# Nanobody contacts on a RelE/StbE family toxin

A phenylalanine in a loop beside an acidic helix was the most distinctive residue of the site on this target, an addiction module toxin of the RelE/StbE family from Pseudomonadota. All structures and binding outcomes described here were computed, not measured.

Target sequence, possibly a single domain: MIVVWLQDALDDLDRNIDYIAERNPSAAVDQDELITDQVSAHANFPEMGRTGRMKTTRELVIQGTAFIAVYRVKKRYKIVEVIRLLHGNQQWP

Starting nanobody, numbered sequentially along the chain: QVQLVESGGGLVQAGGSLRLSCAASGRTSNIVAMGWFRQAPGKEREFVAVVLYRGDFTDYAHSVKGRFTISRDNAKNTVYLQMNSLKPEDTAVYYCAVLQLLSGRKHELYWGQGTQVTVSS

The two are predicted to dock like this:
């Protein structure tokens, strides 16, 4: 499946990575890789996700980080669409 | 390109065990995950098990949880699938897959040629 990051999710990713990079640039690279690697792994090995907070979404806990990816599967188009990237207990919607 | 060589398939009686191996060679840098899929005749290929290389996180299809165990040997770039308590419905061609980071945030999935597992009742 192809991974598509919606703009809100890209903004979430970039904002959180930039926050880390201000303090530790190498940790920022590491976290970016953990997030994007695991989202891609989930798109190709789909049993890793959980039912999300909303009926039409799923959530993937990103191991080794404080982040959760909110996504939906558009199976007809073979797309995993990343909607948001949440930090820890961040409230969403 | 990465190359995947699968082995360990065969014929086994129900209740028996098999251990599959998949060795990655060639371009083996930046492996993100390795895993197994299977395809029975007339069915779509389905996920079986995966291991993430960072943190050794594993996951399984519900139908094999508790019976199958995925593991890896980093030194050999090899992943194993230990299959216990085999059932006739486990009969399929088993495919190894590897996910690699190519550049930036671009990943690619590569497949082995498959190994036949047949579980007789």
């Amino acid at each position: 499946m192809i991974v598509v990051w919606l703009q809100d999710a890209l903004d979430d990713l970039d904002r959180n990575i930039d926050y880390i990079a201000e303090r530790n640039p190498s940790a920022a690279v590491d976290q970016d890789e953990l997030i994007t690697d695991q989202v891609s792994a989930h798109a190709n090995f789909p049993e890793m996700g959980r039912t999300g907070r909303m009926k039409t979404t799923r959530e993937l806990v990103i191991q080794g980080t404080a982040f959760i990816a909110v996504y939906r599967v558009k199976k007809r188009y073979k797309i995993v669409e990343v909607i948001r990237l949440l930090h820890g207990n961040q409230q969403w919607p | 390109q990465v190359q995947l060589v699968e082995s360990g398939g065969g014929l086994v009686q129900a209740g028996g065990s098999l251990r599959l191996s998949c060795a990655a060679s060639g371009r083996t840098s930046n492996i993100v995950a390795m895993g197994w899929f299977r395809q029975a005749p007339g069915k779509e290929r389905e996920f079986v098990a995966v291991v993430l290389y960072r943190g050794d996180f594993t996951d399984y299809a519900h139908s094999v949880k508790g019976r199958f165990t995925i593991s890896r040997d980093n030194a050999k770039n090899t992943v194993y699938l230990q299959m216990n308590s085999l059932k006739p419905e486990d009969t399929a061609v088993y495919y190894c897959a590897v996910l690699q980071l190519l550049s930036g945030r671009k990943h690619e999935l590569y497949w082995g040629q498959g190994t036949q597992v047949t579980v007789s009742s």

In the starting model, that phenylalanine, target F45, lay against binder F37, F47, V50, A97 and L109, while binder R54 and R105 paired with target carboxylates. Each step mutated the current lead, the best design up to then, and was compared with it.

## The hydrophobic loop and its flanks

In step 1, the predicted grip of the G35->P + F57->Y + L109->R variant on the target loosened. P35 (CDR1) pressed more closely on target F45, Y57 (CDR2) traded target M48 for L34 and G64, and R109 (CDR3) added a hydrogen bond to the target N44 backbone. The pose shifted, however, pulling binder F47 and V50 off F45, which may have outweighed those gains.

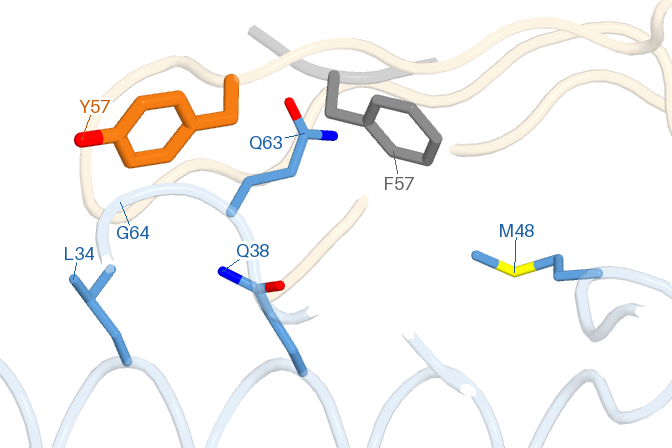
F57->Y near target L34, Q38, M48, Q63 and G64, with the old side chain gray, the new one orange and the target blue. In every panel, a dashed line is a polar contact in that particular model; the text goes by what most predictions agree on, which may be fewer bonds.

Step 2 tried F57->Y + R105->Y + H107->A, and modelled binding dropped. In CDR3, R105 had formed salt bridges with target D14 and D32, whereas tyrosine found no stable partner. H107 had lain along target T36, D37 and S40, hydrogen bonding to D37, but alanine only grazed S40. A new bond from Y57 to the target G64 backbone apparently did not compensate.

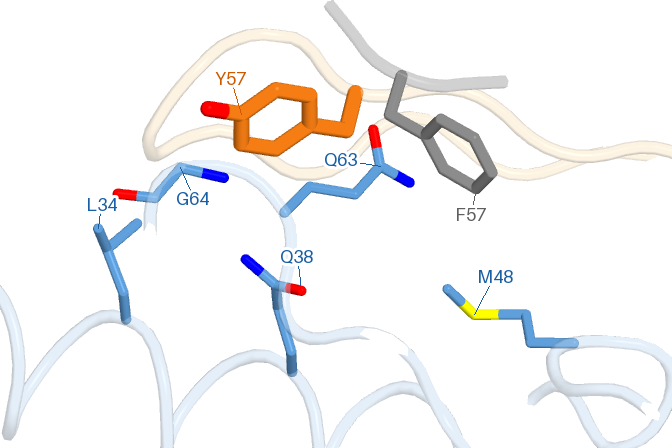
F57->Y with target L34, Q38, M48, Q63 and G64.

In step 3, L52->Y + L99->F + R105->K was predicted to disfavor binding strongly. Y52 (CDR2) stayed on target Q38, but F99 (CDR3) lost the leucine's contact with target N44, and the pose moved. K105 made no lasting contact despite its charge, suggesting that arginine's reach or forked tip mattered here.

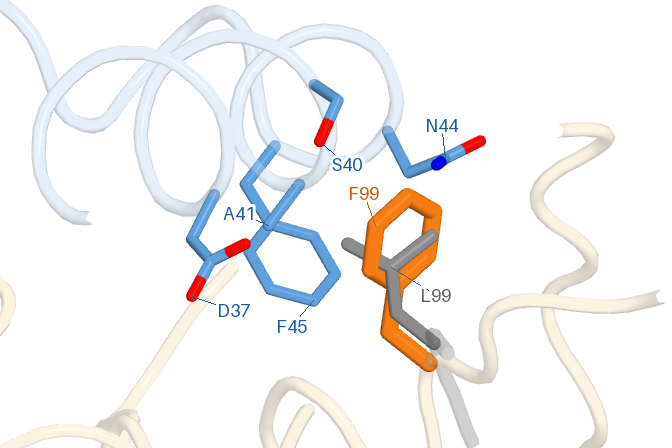
L99->F with target D37, S40, A41, N44 and F45.

Predictions for V50->T + F57->L + L99->E, in step 4, suggested much poorer binding. T50 (CDR2) still met target F45, though with a more polar surface, and L57 kept target Q63 but lost M48. E99 gained hydrogen bonds to target S40, N44 and the A41 backbone, so the contacts did not readily explain so large a decline.

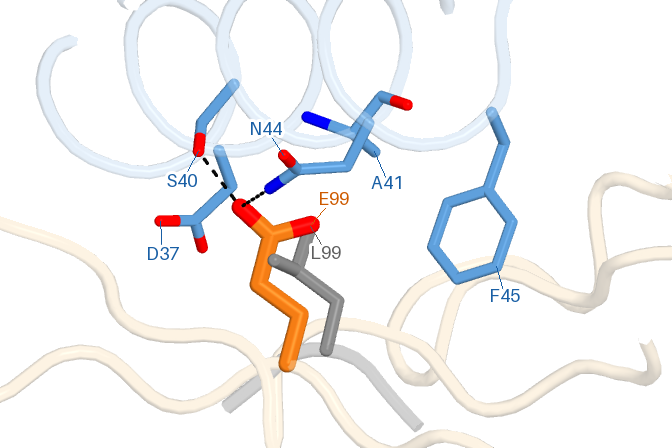
L99->E with target D37, S40, A41, N44 and F45.

For predicted binding, V50->L + R105->F was detrimental in step 5. L50 reached target M48 as well as F45, but F105 had no consistent partner, and binder H107 lost its bond to target D37. Forfeiting the arginine's salt bridges was again a plausible cost.

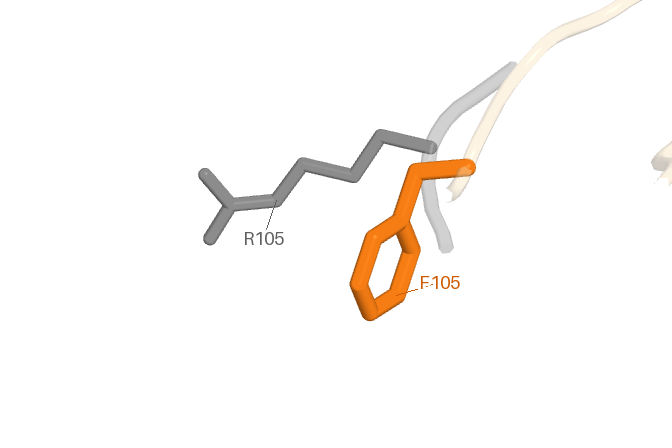
R105->F, with the old binder laid onto the new pose and no target residue near enough to draw.

## The acidic helix and adjoining surface

Once R54->L + F57->G + L109->I was introduced in step 6, the predicted interaction weakened sharply, and no reliable binding arrangement emerged. R54 (CDR2) had paired with target D30 and E33, which leucine could not do, and glycine removed the ring that had covered target M48 and Q63. Branched I109 also altered a side chain facing target N44 and F45.

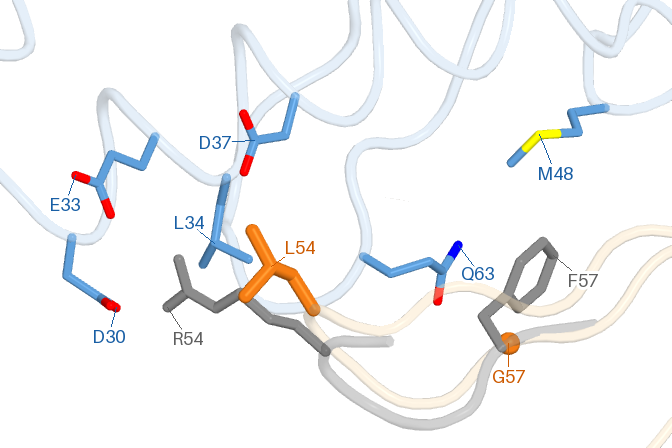
R54->L + F57->G, laid onto the earlier design's pose, with target D30, E33, L34, D37, M48 and Q63.

In step 7, the computed grip of the R54->M + A97->I variant loosened greatly, and its placement was uncertain. Methionine offered length without charge to the target's acidic residues, while isoleucine at 97 (CDR3) may have crowded target F45, which alanine had already touched.

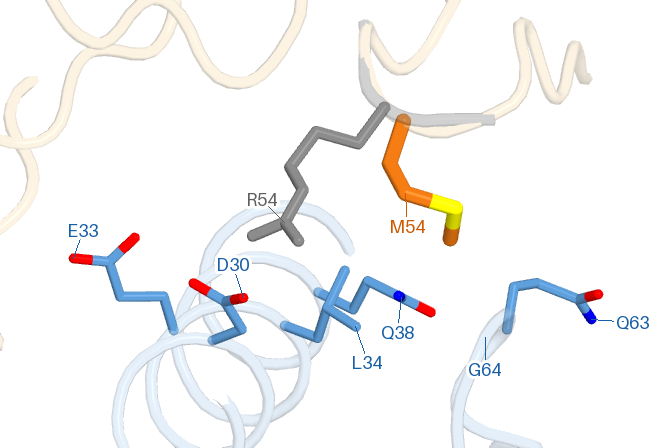
R54->M with target D30, E33, L34, Q38, Q63 and G64.

Step 8 tried L52->T + L99->Q + L109->Y, and modelled binding fell steeply. These leucines had covered target Q38 and the stretch from S40 to F45. Their replacements changed both shape and polarity, but without a trustworthy pose no single cause could be identified.

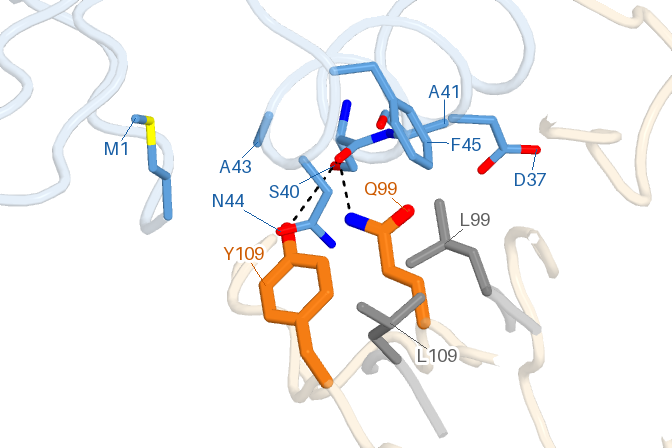
L99->Q + L109->Y with target M1, D37, S40, A41, A43, N44 and F45.

In step 9, V32->A + G104->R was predicted to favor binding, and the variant became the current lead. Binder A32 (CDR1) retained the valine's contact with target D37. At 104 (CDR3), where glycine had made no sustained contact, arginine formed a salt bridge with target D32, and binder L101 settled against target E33. The added charge pairing was a likely contributor, although it was not tested alone.

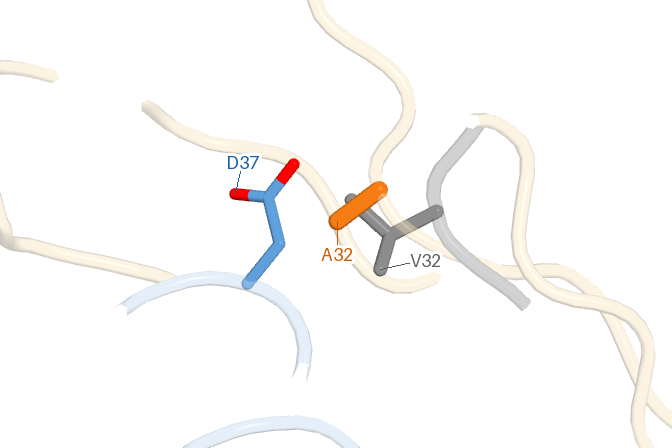
V32->A with target D37.

Predictions for V50->W + L52->Y + R54->K, in step 10, indicated far poorer binding and gave no dependable pose. Lysine preserved the charge facing target D30 and E33, but large rings replaced compact side chains against target F45 and Q38, possibly overfilling the space under CDR2.

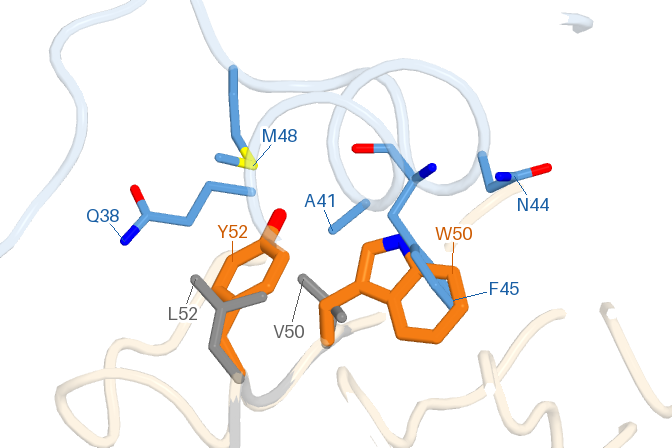
V50->W + L52->Y, laid onto the earlier design's pose, with target Q38, A41, N44, F45 and M48.

In step 11, A97->I + L101->Y + L109->W was highly detrimental to predicted binding, and the complex could not be modelled with confidence. Every mutation enlarged a CDR3 side chain, at 101 against target E33 and at 97 and 109 against F45. Crowding was a reasonable but unconfirmed explanation.

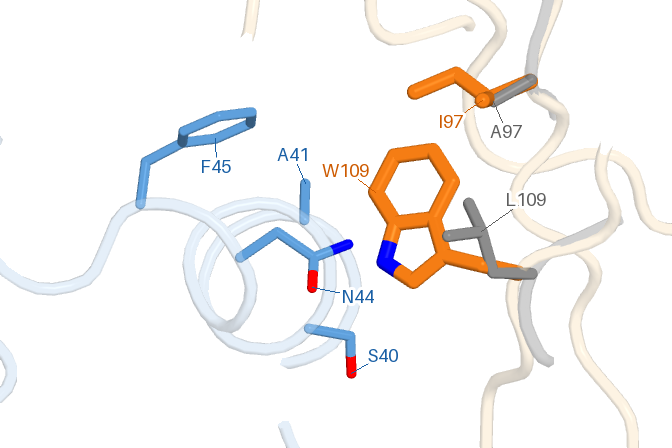
L109->W + A97->I with target S40, A41, N44 and F45.

With V50->N + L101->I + R104->Y in step 12, the modelled interaction weakened markedly. N50 put a polar amide against target F45, and I101 left target E33 and merely brushed D37. Y104 reduced the salt bridge with target D32 to a hydrogen bond. Each change plausibly matched its surroundings less well.

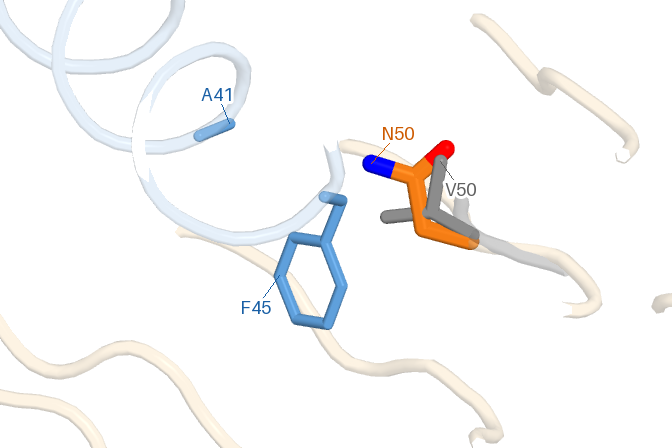
V50->N with target A41 and F45.

In step 13, the predicted grip of the R54->K + G55->V + L101->R variant tightened, making it the current lead. K54 kept the salt bridge to target E33 but not D30, and V55 (CDR2) reached target Q63, which glycine had not engaged. R101 added salt bridges to target E33 and D37 where leucine had offered only packing, a natural fit for this acidic surface. Binder R104 also picked up target D14, while R105 released D14 and D32.

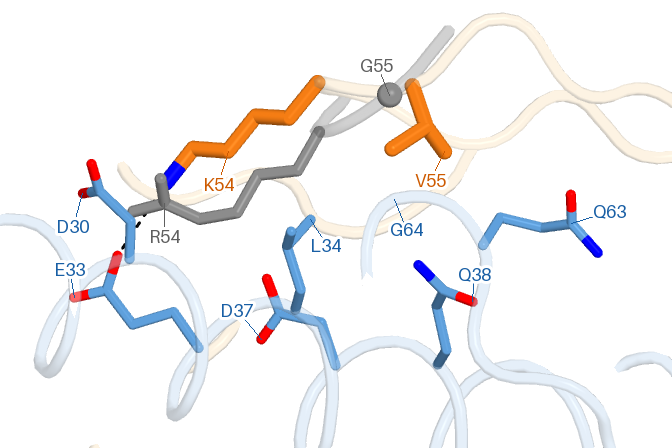
R54->K + G55->V with target D30, E33, L34, D37, Q38, Q63 and G64.

## The surface around target S40, A41 and F45

Step 14 tried A33->D + L52->F + F57->L, and computed binding dropped sharply. Binder A33 (CDR1) had only skimmed target A41 and F45, whereas aspartate set a charge against the F45 ring, probably at a cost in lost hydration. F52 kept target Q38 and traded M48 for A41, and L57 stayed on Q63. Binder A97 lost target F45.

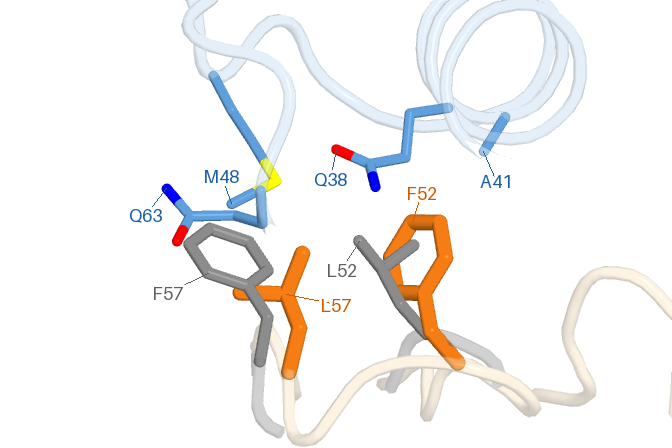
L52->F + F57->L with target Q38, A41, M48 and Q63.

In step 15, A33->I + G35->N in CDR1 was predicted to disfavor binding. Both replaced glancing contacts with closer ones, I33 on target A41 and N35 on F45. Yet binder V50 and A97 lost F45, suggesting that the added bulk displaced existing packing.

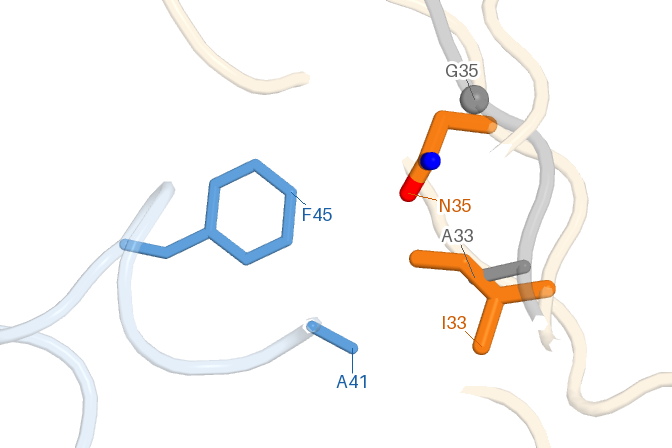
A33->I + G35->N with target A41 and F45.

Predictions for F57->P + L99->Y, in step 16, pointed to much weaker binding. P57 still touched target Q63, and Y99 kept target S40 and A41 while adding a bond to the S40 backbone. Binder A97 and L109 both came off target F45, perhaps because the ring wedged the surfaces apart or proline reshaped CDR2.

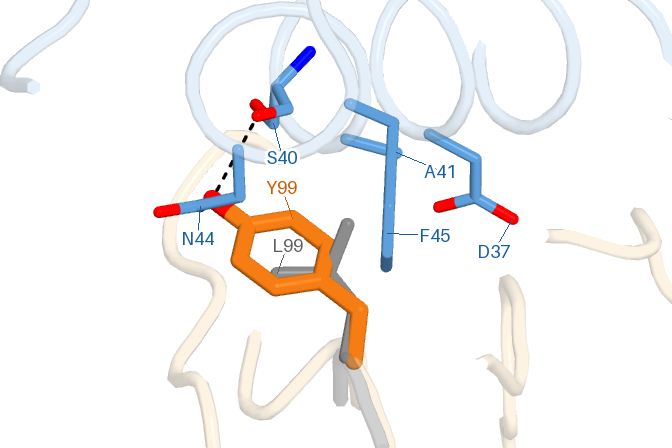
L99->Y with target D37, S40, A41, N44 and F45.

For predicted binding, F57->Y + H107->Y was essentially neutral in step 17, and the current lead was retained. Y107 preserved the histidine's contacts and added hydrogen bonds to target T36 and the D37 backbone. Y57 reached target M48 alongside Q63, but binder V50 and L52 lost M48, so gains and losses may have cancelled.

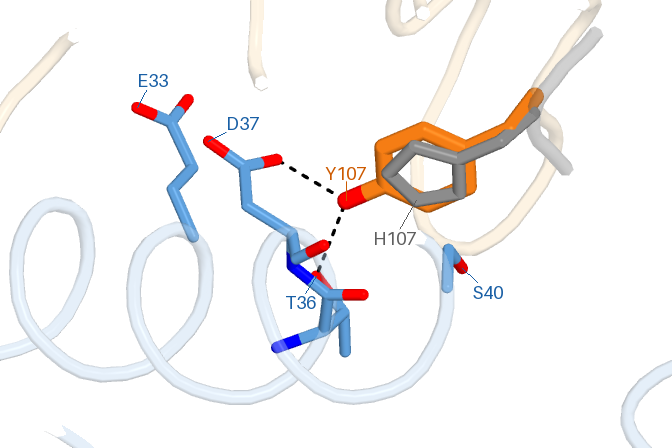
H107->Y with target E33, T36, D37 and S40.

Once G35->E + L99->D + H107->Y was introduced in step 18, the predicted interaction strengthened, and the variant became the current lead. Where glycine had scarcely met target F45, E35 packed on it and hydrogen bonded to N44. D99 turned the leucine's packing into hydrogen bonds with target S40 and the A41 backbone, and Y107 repeated its bonds from step 17. This polar network probably helped, though no mutation was isolated. Glutamate at 99 had bonded similarly in step 4, so either aspartate's shorter reach or the accompanying mutations may have made the difference.

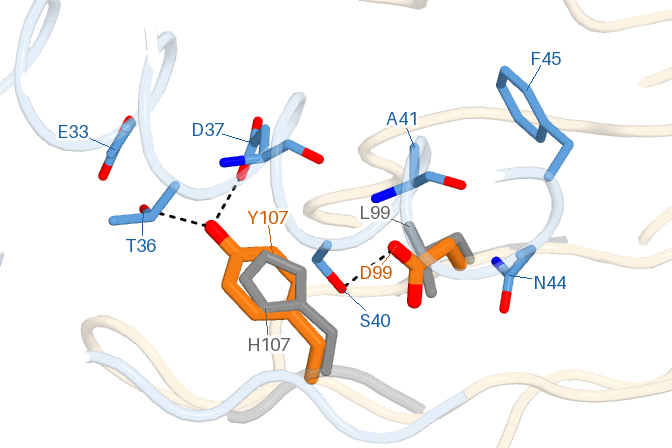
H107->Y + L99->D with target E33, T36, D37, S40, A41, N44 and F45.

## The assembled interface

The step 18 design was the best overall, with a confidently modelled interface and far better predicted binding than the start. It carried V32->A + G35->E + R54->K + G55->V + L99->D + L101->R + G104->R + H107->Y.

Final sequence: QVQLVESGGGLVQAGGSLRLSCAASGRTSNIAAMEWFRQAPGKEREFVAVVLYKVDFTDYAHSVKGRFTISRDNAKNTVYLQMNSLKPEDTAVYYCAVDQRLSRRKYELYWGQGTQVTVSS

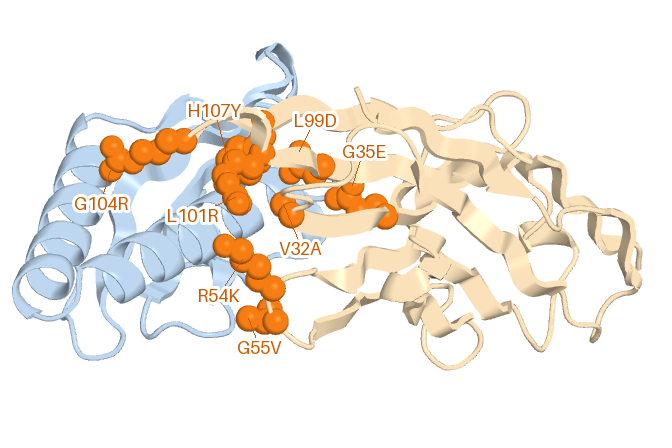
The whole final complex, with the target pale blue, the binder pale orange and side chains differing from the start as orange spheres.

## What the target wants from a binder

The predictions favored positive charge facing the target's acidic residues: lysine or arginine at binder 54 for E33, and arginines at 101 for E33 and D37, at 104 for D32, and at 105 for D14 and D32, pairings that R105 had regained in the final model. Along target T36 to N44, they favored hydrogen-bonding side chains, namely binder E35, D99 and Y107 in combination.

Around target F45, M48, Q38 and Q63, the models favored nonpolar cover from binder F47, V50, L52, V55 and F57, with tyrosine apparently tolerated at 57. They argued against removing the charge at 54 or 104, replacing R105, adding bulk at 33, 50, 52, 97 or 109, and placing a ring at 99. Because mutations always came in groups, these preferences remained inferences, and new contacts were often a poor trade when existing packing on F45 was lost.